A binder for this site on the endoribonuclease YoeB from Selenomonas has to cover greasy side chains while accommodating the charged and polar groups among them. The surface combines helices, strands and an N-terminal loop that carries both a lysine and an aspartate. All structures and effects on binding described here are computed estimates, untested by experiment.

The target sequence is: MKVDNIVFTPESKSDLEYWRSIQAWKTMDRIKALIQDTVQNGYGGIGKPEPLKEKRFQGSWSKRINKEHRLIFRIRNNTLEIVSCRTHYGR

The starting binder, a nanobody, is: QVQLVETGGGLVQPGGSLRLSCTASGFFFISIKQTWYRQAPGKQRELVAVIRFSGGSTNYTDSVRGRFTISRDNTKNMVYLQMNSLKPEDTAVYYCNVNPGGSWGQGTQVTVSS

Numbering runs sequentially along each chain, without an antibody scheme. Initially, the binder's CDR1 loop lies against the target's helices and strands, while CDR2 reaches the N-terminal loop and the helical stretch from Gln36 to Gln40. Each mutant is compared with the parent sequence, the best design up to that point.

Introducing Ser54Ala in CDR2 is predicted to leave binding intact. Serine rests on target Val39 and hydrogen-bonds to its backbone, whereas alanine only grazes Val39 and Gln40. Binder Ile32 and Pro100 pick up contacts with target Val3 and Ile6, which may compensate. The parent keeps its serine.

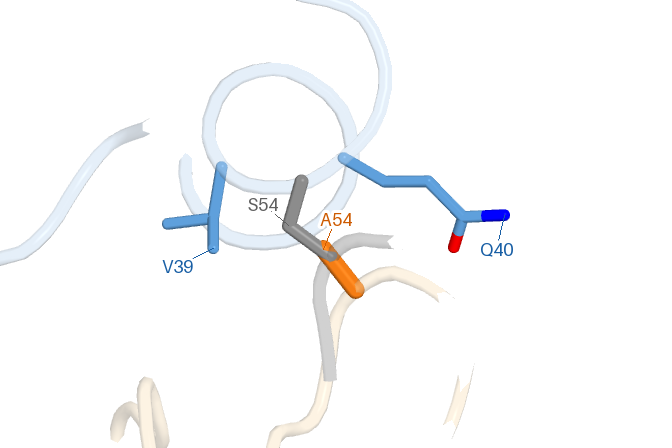
Ser54Ala near target Val39 and Gln40, with the old side chain gray, the new one orange and target residues blue. Here and below, any dashes link polar atoms that lie close in one sampled model; only those that persist from model to model count as bonds in the text.

Predicted affinity following Ile32Lys/Phe53Asn decreases. In the parent, Ile32 of CDR1 lies against target Asp4 and Asn5, and Phe53 of CDR2 covers target Gln36, Val39 and Gln40. The mutant has no reliable modeled placement. Losing two nonpolar surfaces is a plausible cause, though their effects cannot be separated.

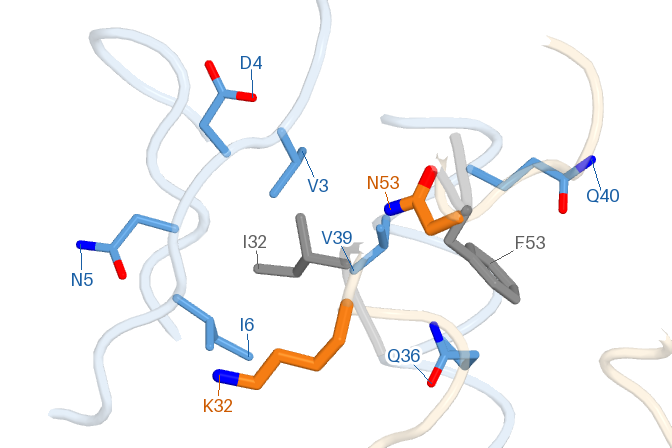
Ile32Lys/Phe53Asn laid onto the parent's pose, with target Val3 to Ile6, Gln36, Val39 and Gln40.

Ser31Asp, in CDR1, gives a binder expected to be looser than the parent, with an uncertain pose. Serine hydrogen-bonds to target Gln36 through its backbone, which aspartate could also do, so the difficulty may be the added charge or bulk.

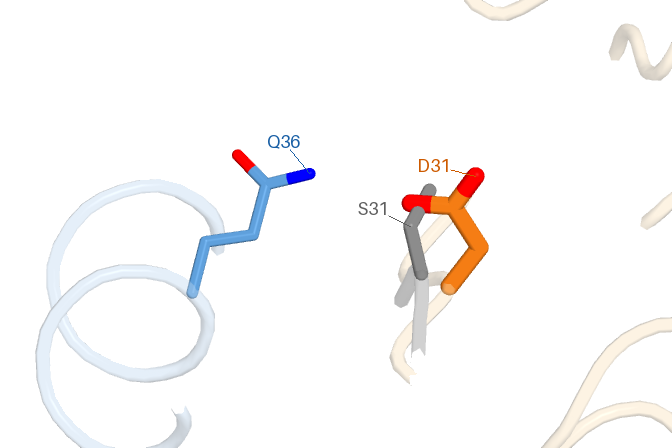
Ser31Asp beside target Gln36.

Phe53Leu renders the binder stickier in the model. Leucine covers the same target residues as the ring: Gln36, Val39 and Gln40. Binder Ile30 now reaches Gln36 too, while Phe27 leaves target Trp25 and the hydrogen bonds from Ser31 to target Gln36 and Arg52 to target Val3 disappear. A smaller hydrophobic side chain may seat better on this helix. This mutant becomes the parent.

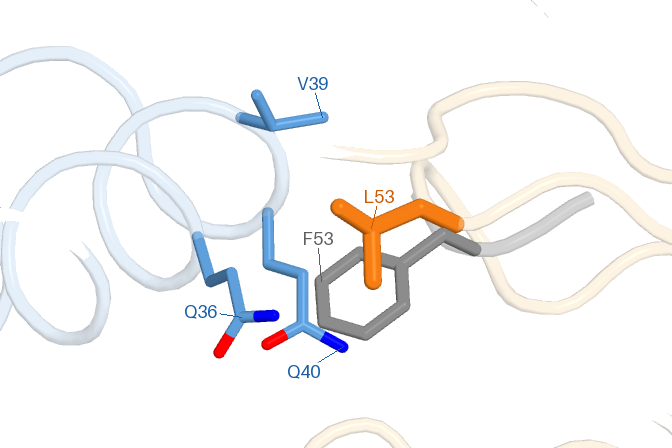
Phe53Leu against target Gln36, Val39 and Gln40.

The Gly56Asn substitution in CDR2 is neutral for predicted affinity. Glycine has no lasting contact, while asparagine hydrogen-bonds to target Gln40, as does the Leu53 backbone, and binder Asn74 meets target Gln36. However, binder Arg52 loses its salt bridge to target Asp4. Gains and losses may cancel, and the parent is unchanged.

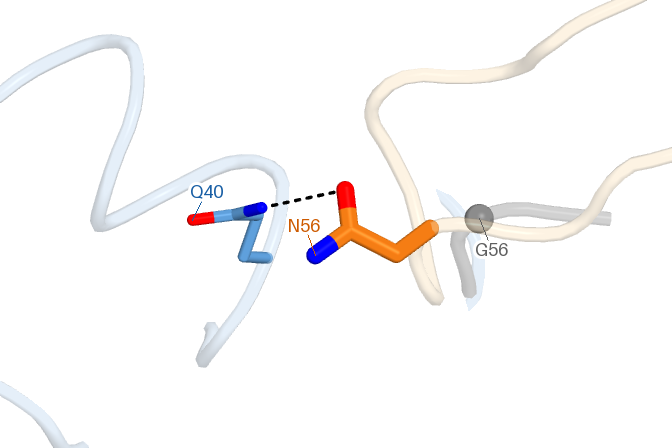
Gly56Asn beside target Gln40.

For the Arg52Asn mutant, predicted binding deteriorates sharply, and no pose is trustworthy. This CDR2 arginine pairs with target Asp4 despite sitting near the like charge of Lys2. The previous mutant loses that pairing without a net penalty, so arginine may also contribute through its length or by supporting the loop.

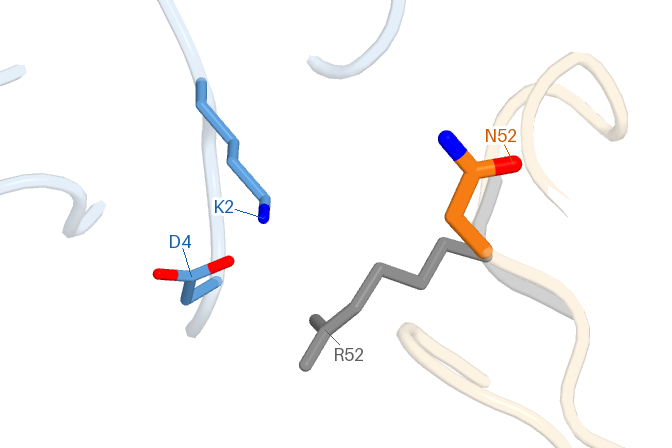
Arg52Asn laid onto the parent's pose, with target Lys2 and Asp4.

Introducing Ile30Trp in CDR1 is expected to lower binding greatly. Isoleucine nestles among target Ile6, Lys32, Ile35 and Gln36, between a strand and a helix. The mutant cannot be placed with confidence, suggesting that this space is too tight for an indole ring.

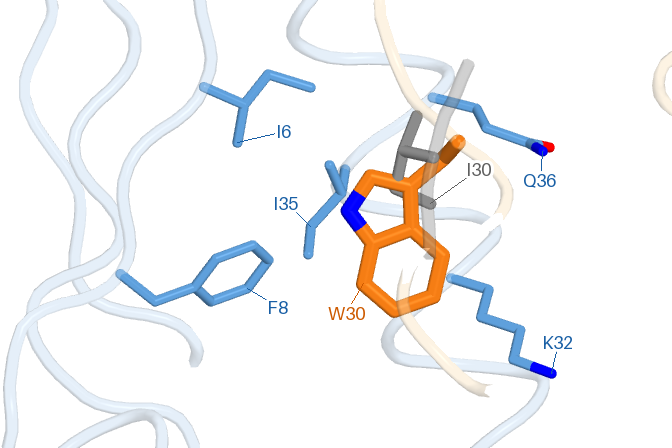
Ile30Trp among target Ile6, Phe8, Lys32, Ile35 and Gln36.

Modeled affinity following Phe27Glu, also in CDR1, falls. The ring spreads across target Leu16, Glu17, Arg20 and Met28, whereas glutamate offers only a salt bridge to Arg20. An ion pair must compete with water, and here it seems a poor exchange for broad nonpolar contact.

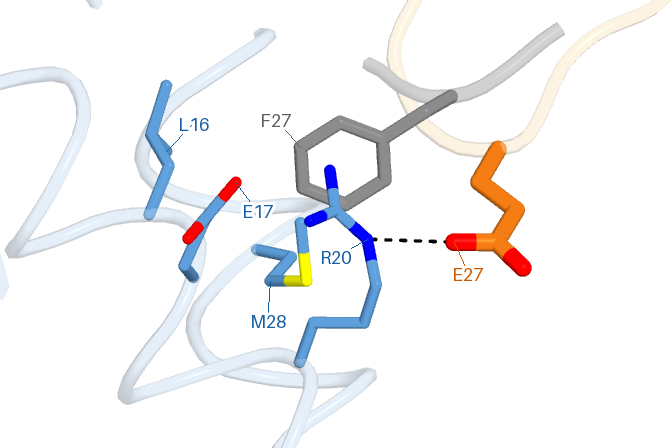
Phe27Glu near target Leu16, Glu17, Arg20 and Met28.

Ile32Leu gives a predicted tighter binder. Leucine keeps isoleucine's contacts with target Asp4, Asn5 and Ile6 and adds Val39, although binder Arg52 loses its salt bridge to Asp4. Branching farther from the backbone may let the side chain span strand and helix. The mutation joins Phe53Leu in the parent.

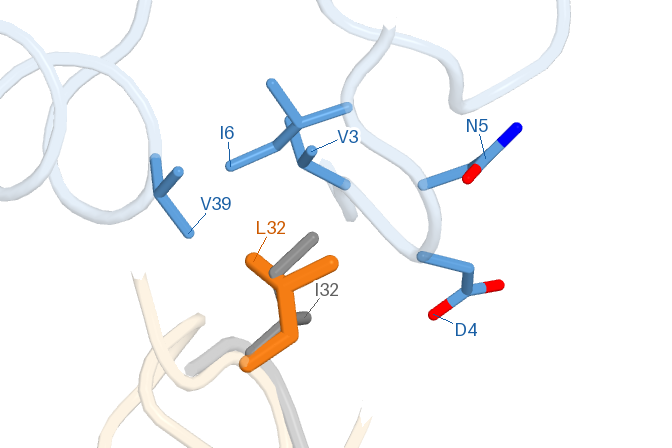
Ile32Leu with target Val3 to Ile6 and Val39.

Ser54Pro makes the binder much less sticky in the model. Serine here only brushes target Met1, Lys2, Val3 and Val39. Proline settles onto Val39 and Gln40, but neighboring Leu53 loses its whole patch on the helix, and new contacts from binder Phe27 to target Leu16 and Glu17 do not compensate. Since alanine is tolerated earlier, proline's backbone constraint may be reshaping CDR2.

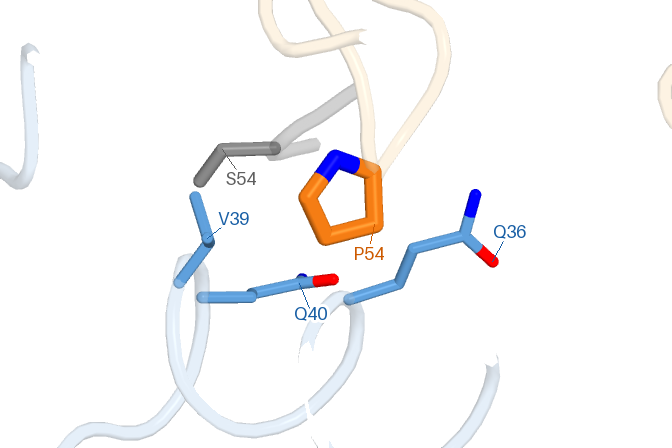
Ser54Pro near target Gln36, Val39 and Gln40, with the parent laid onto the new pose.

The Ile30Pro/Leu53Phe pair strongly reduces predicted affinity and leaves the pose unresolved. It replaces Ile30's fit around target Ile6 and Ile35 and Leu53's cover of Gln36, Val39 and Gln40. Proline could distort CDR1, but restoring phenylalanine also undoes an earlier gain, so both may contribute.

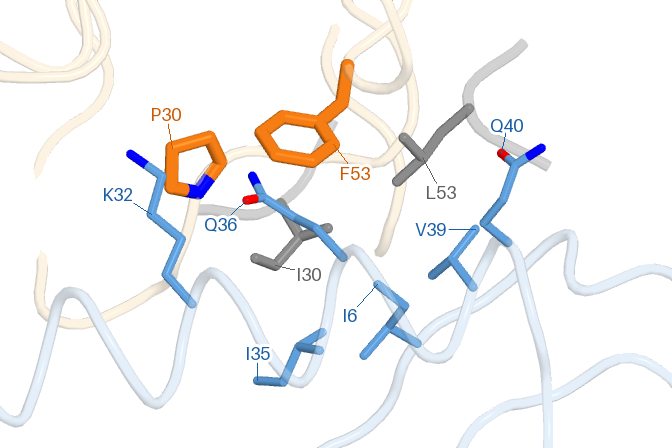
Ile30Pro/Leu53Phe with target Ile6, Lys32, Ile35, Gln36, Val39 and Gln40.

For the Gly56Asn/Ser57Glu mutant in CDR2, binding probably improves, according to the model. Neither original residue holds a steady contact. Asparagine now skims target Gln40, and glutamate forms a salt bridge with target Lys2. The neutral result for Gly56Asn on an earlier parent points toward the glutamate, but it is never tested alone. Both mutations are carried forward.

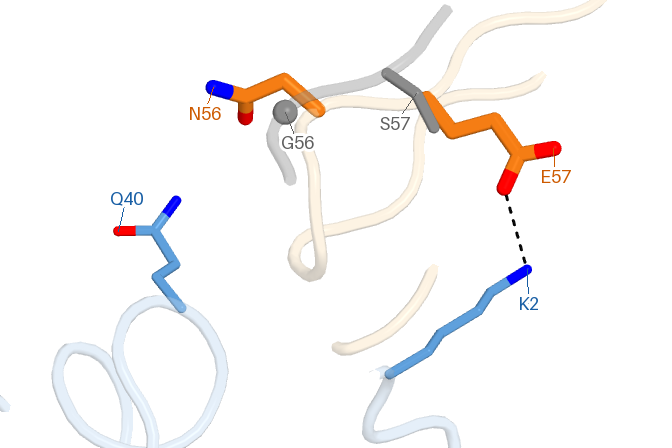
Gly56Asn/Ser57Glu with target Lys2 and Gln40.

Introducing Ile30Val/Arg52Ala is predicted to lower binding steeply, with no dependable pose. Valine shortens the side chain lodged by target Ile6 and Ile35. Alanine removes the positive charge near target Lys2, which might sound helpful, but Arg52Asn has already fared badly. Either truncation could be responsible.

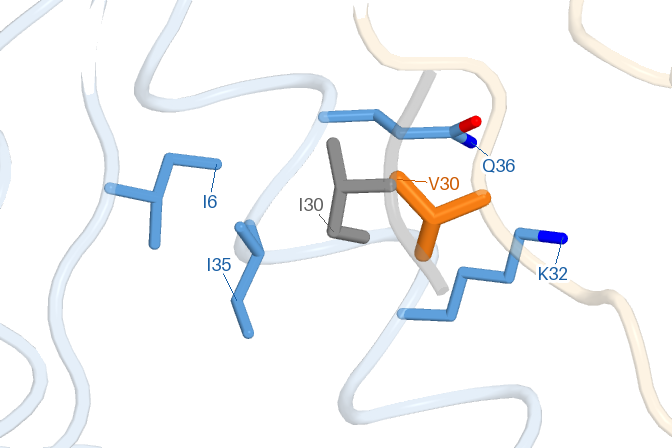
Ile30Val from this mutant, laid onto the parent's pose, with target Ile6, Lys32, Ile35 and Gln36.

Computed affinity following Phe29Gly in CDR1 drops sharply. Both residues make only glancing contact with target Lys32, so direct contact explains little. Elsewhere, binder Phe27 trades target Met28 for Leu16, Ile30 loses target Ile6, and Asn56 gains a hydrogen bond to target Gln40. The ring may brace CDR1 in a way that flexible glycine cannot.

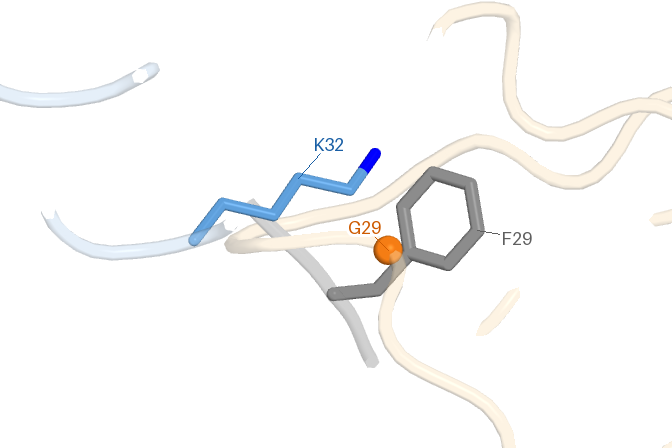
Phe29Gly near target Lys32.

Ser31Ala yields a binder predicted to be tighter, and it becomes the parent. Neither serine nor alanine touches the target consistently at this stage, so contacts do not explain the gain. Given the earlier aspartate result, the loop may prefer a small, nonpolar residue here.

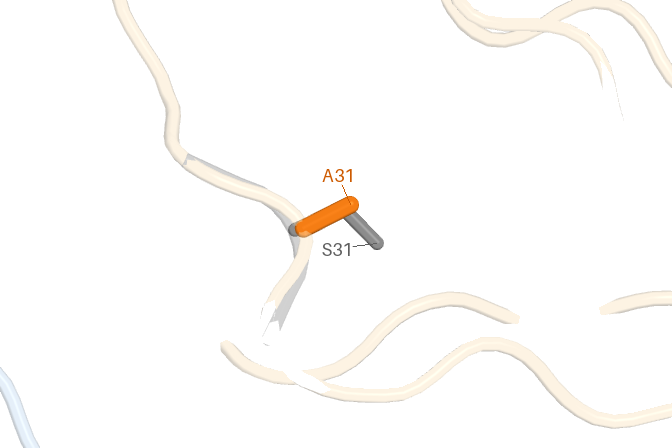
Ser31Ala, with no target residue close enough to be drawn.

Phe28Trp/Ile30Glu in CDR1 leaves the binder far less sticky in the model and changes its pose. Phe28 sits among target Phe8, Leu16, Met28, Ile31, Lys32 and Ile35. Tryptophan instead lies on Leu16, Glu17, Arg20 and Met28, hydrogen-bonding to Glu17. Glutamate gives up Ile30's contacts and touches only target Phe8. Extra bulk, charge in a greasy site, or both could force the shift.

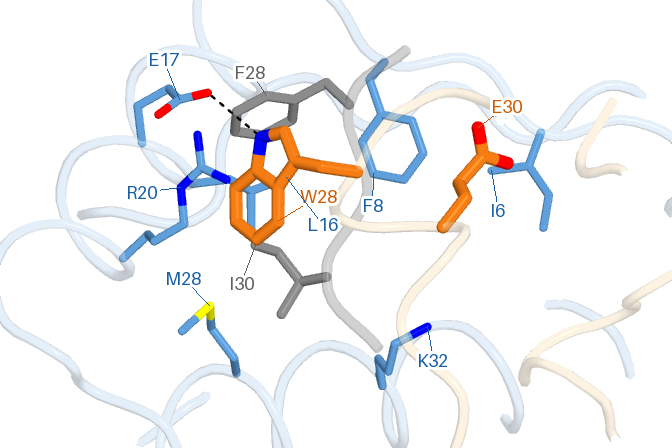
Phe28Trp/Ile30Glu near target Ile6, Phe8, Leu16, Glu17, Arg20, Met28 and Lys32, with the parent laid onto the new pose.

The best design overall carries Ser31Ala/Ile32Leu/Phe53Leu/Gly56Asn/Ser57Glu. It has a confidently modeled interface and is predicted to bind far better than the starting nanobody.

Its sequence is: QVQLVETGGGLVQPGGSLRLSCTASGFFFIALKQTWYRQAPGKQRELVAVIRLSGNETNYTDSVRGRFTISRDNTKNMVYLQMNSLKPEDTAVYYCNVNPGGSWGQGTQVTVSS

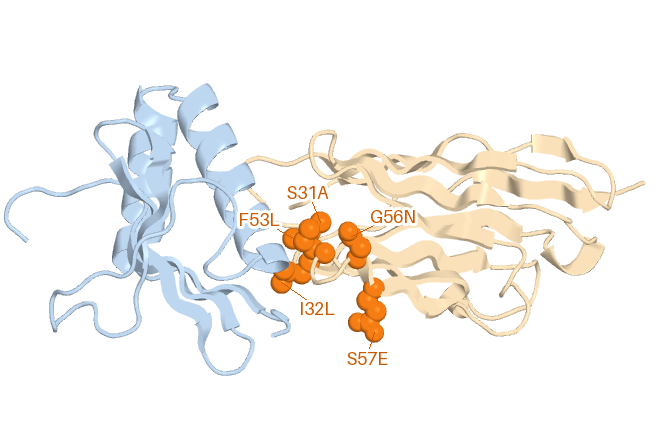
The final complex, with the target pale blue, the binder pale orange and side chains that differ from the start as orange spheres.

The predictions favor a closely fitted hydrophobic center in CDR1: Phe28 in the patch around target Phe8, Leu16 and Ile31, Ile30 between target Ile6 and Ile35, and Phe27 over target Arg20 and Met28. Leucines at binder positions 32 and 53 extend this surface to target Val39. Around it, the final model places binder Asn56 against target Gln40 and Glu57 against target Lys2, while the Phe29 backbone and framework Asn77 hydrogen-bond to target Lys32.

The predictions also favor keeping the binder's Phe29 ring, Arg52 and a small Ala31, whose value is not evident from side-chain contacts. They argue against extra bulk at position 30, acidic residues at 27 or 31, and proline at 54. Polar contacts appear best added at the rim, where they leave the nonpolar packing in place.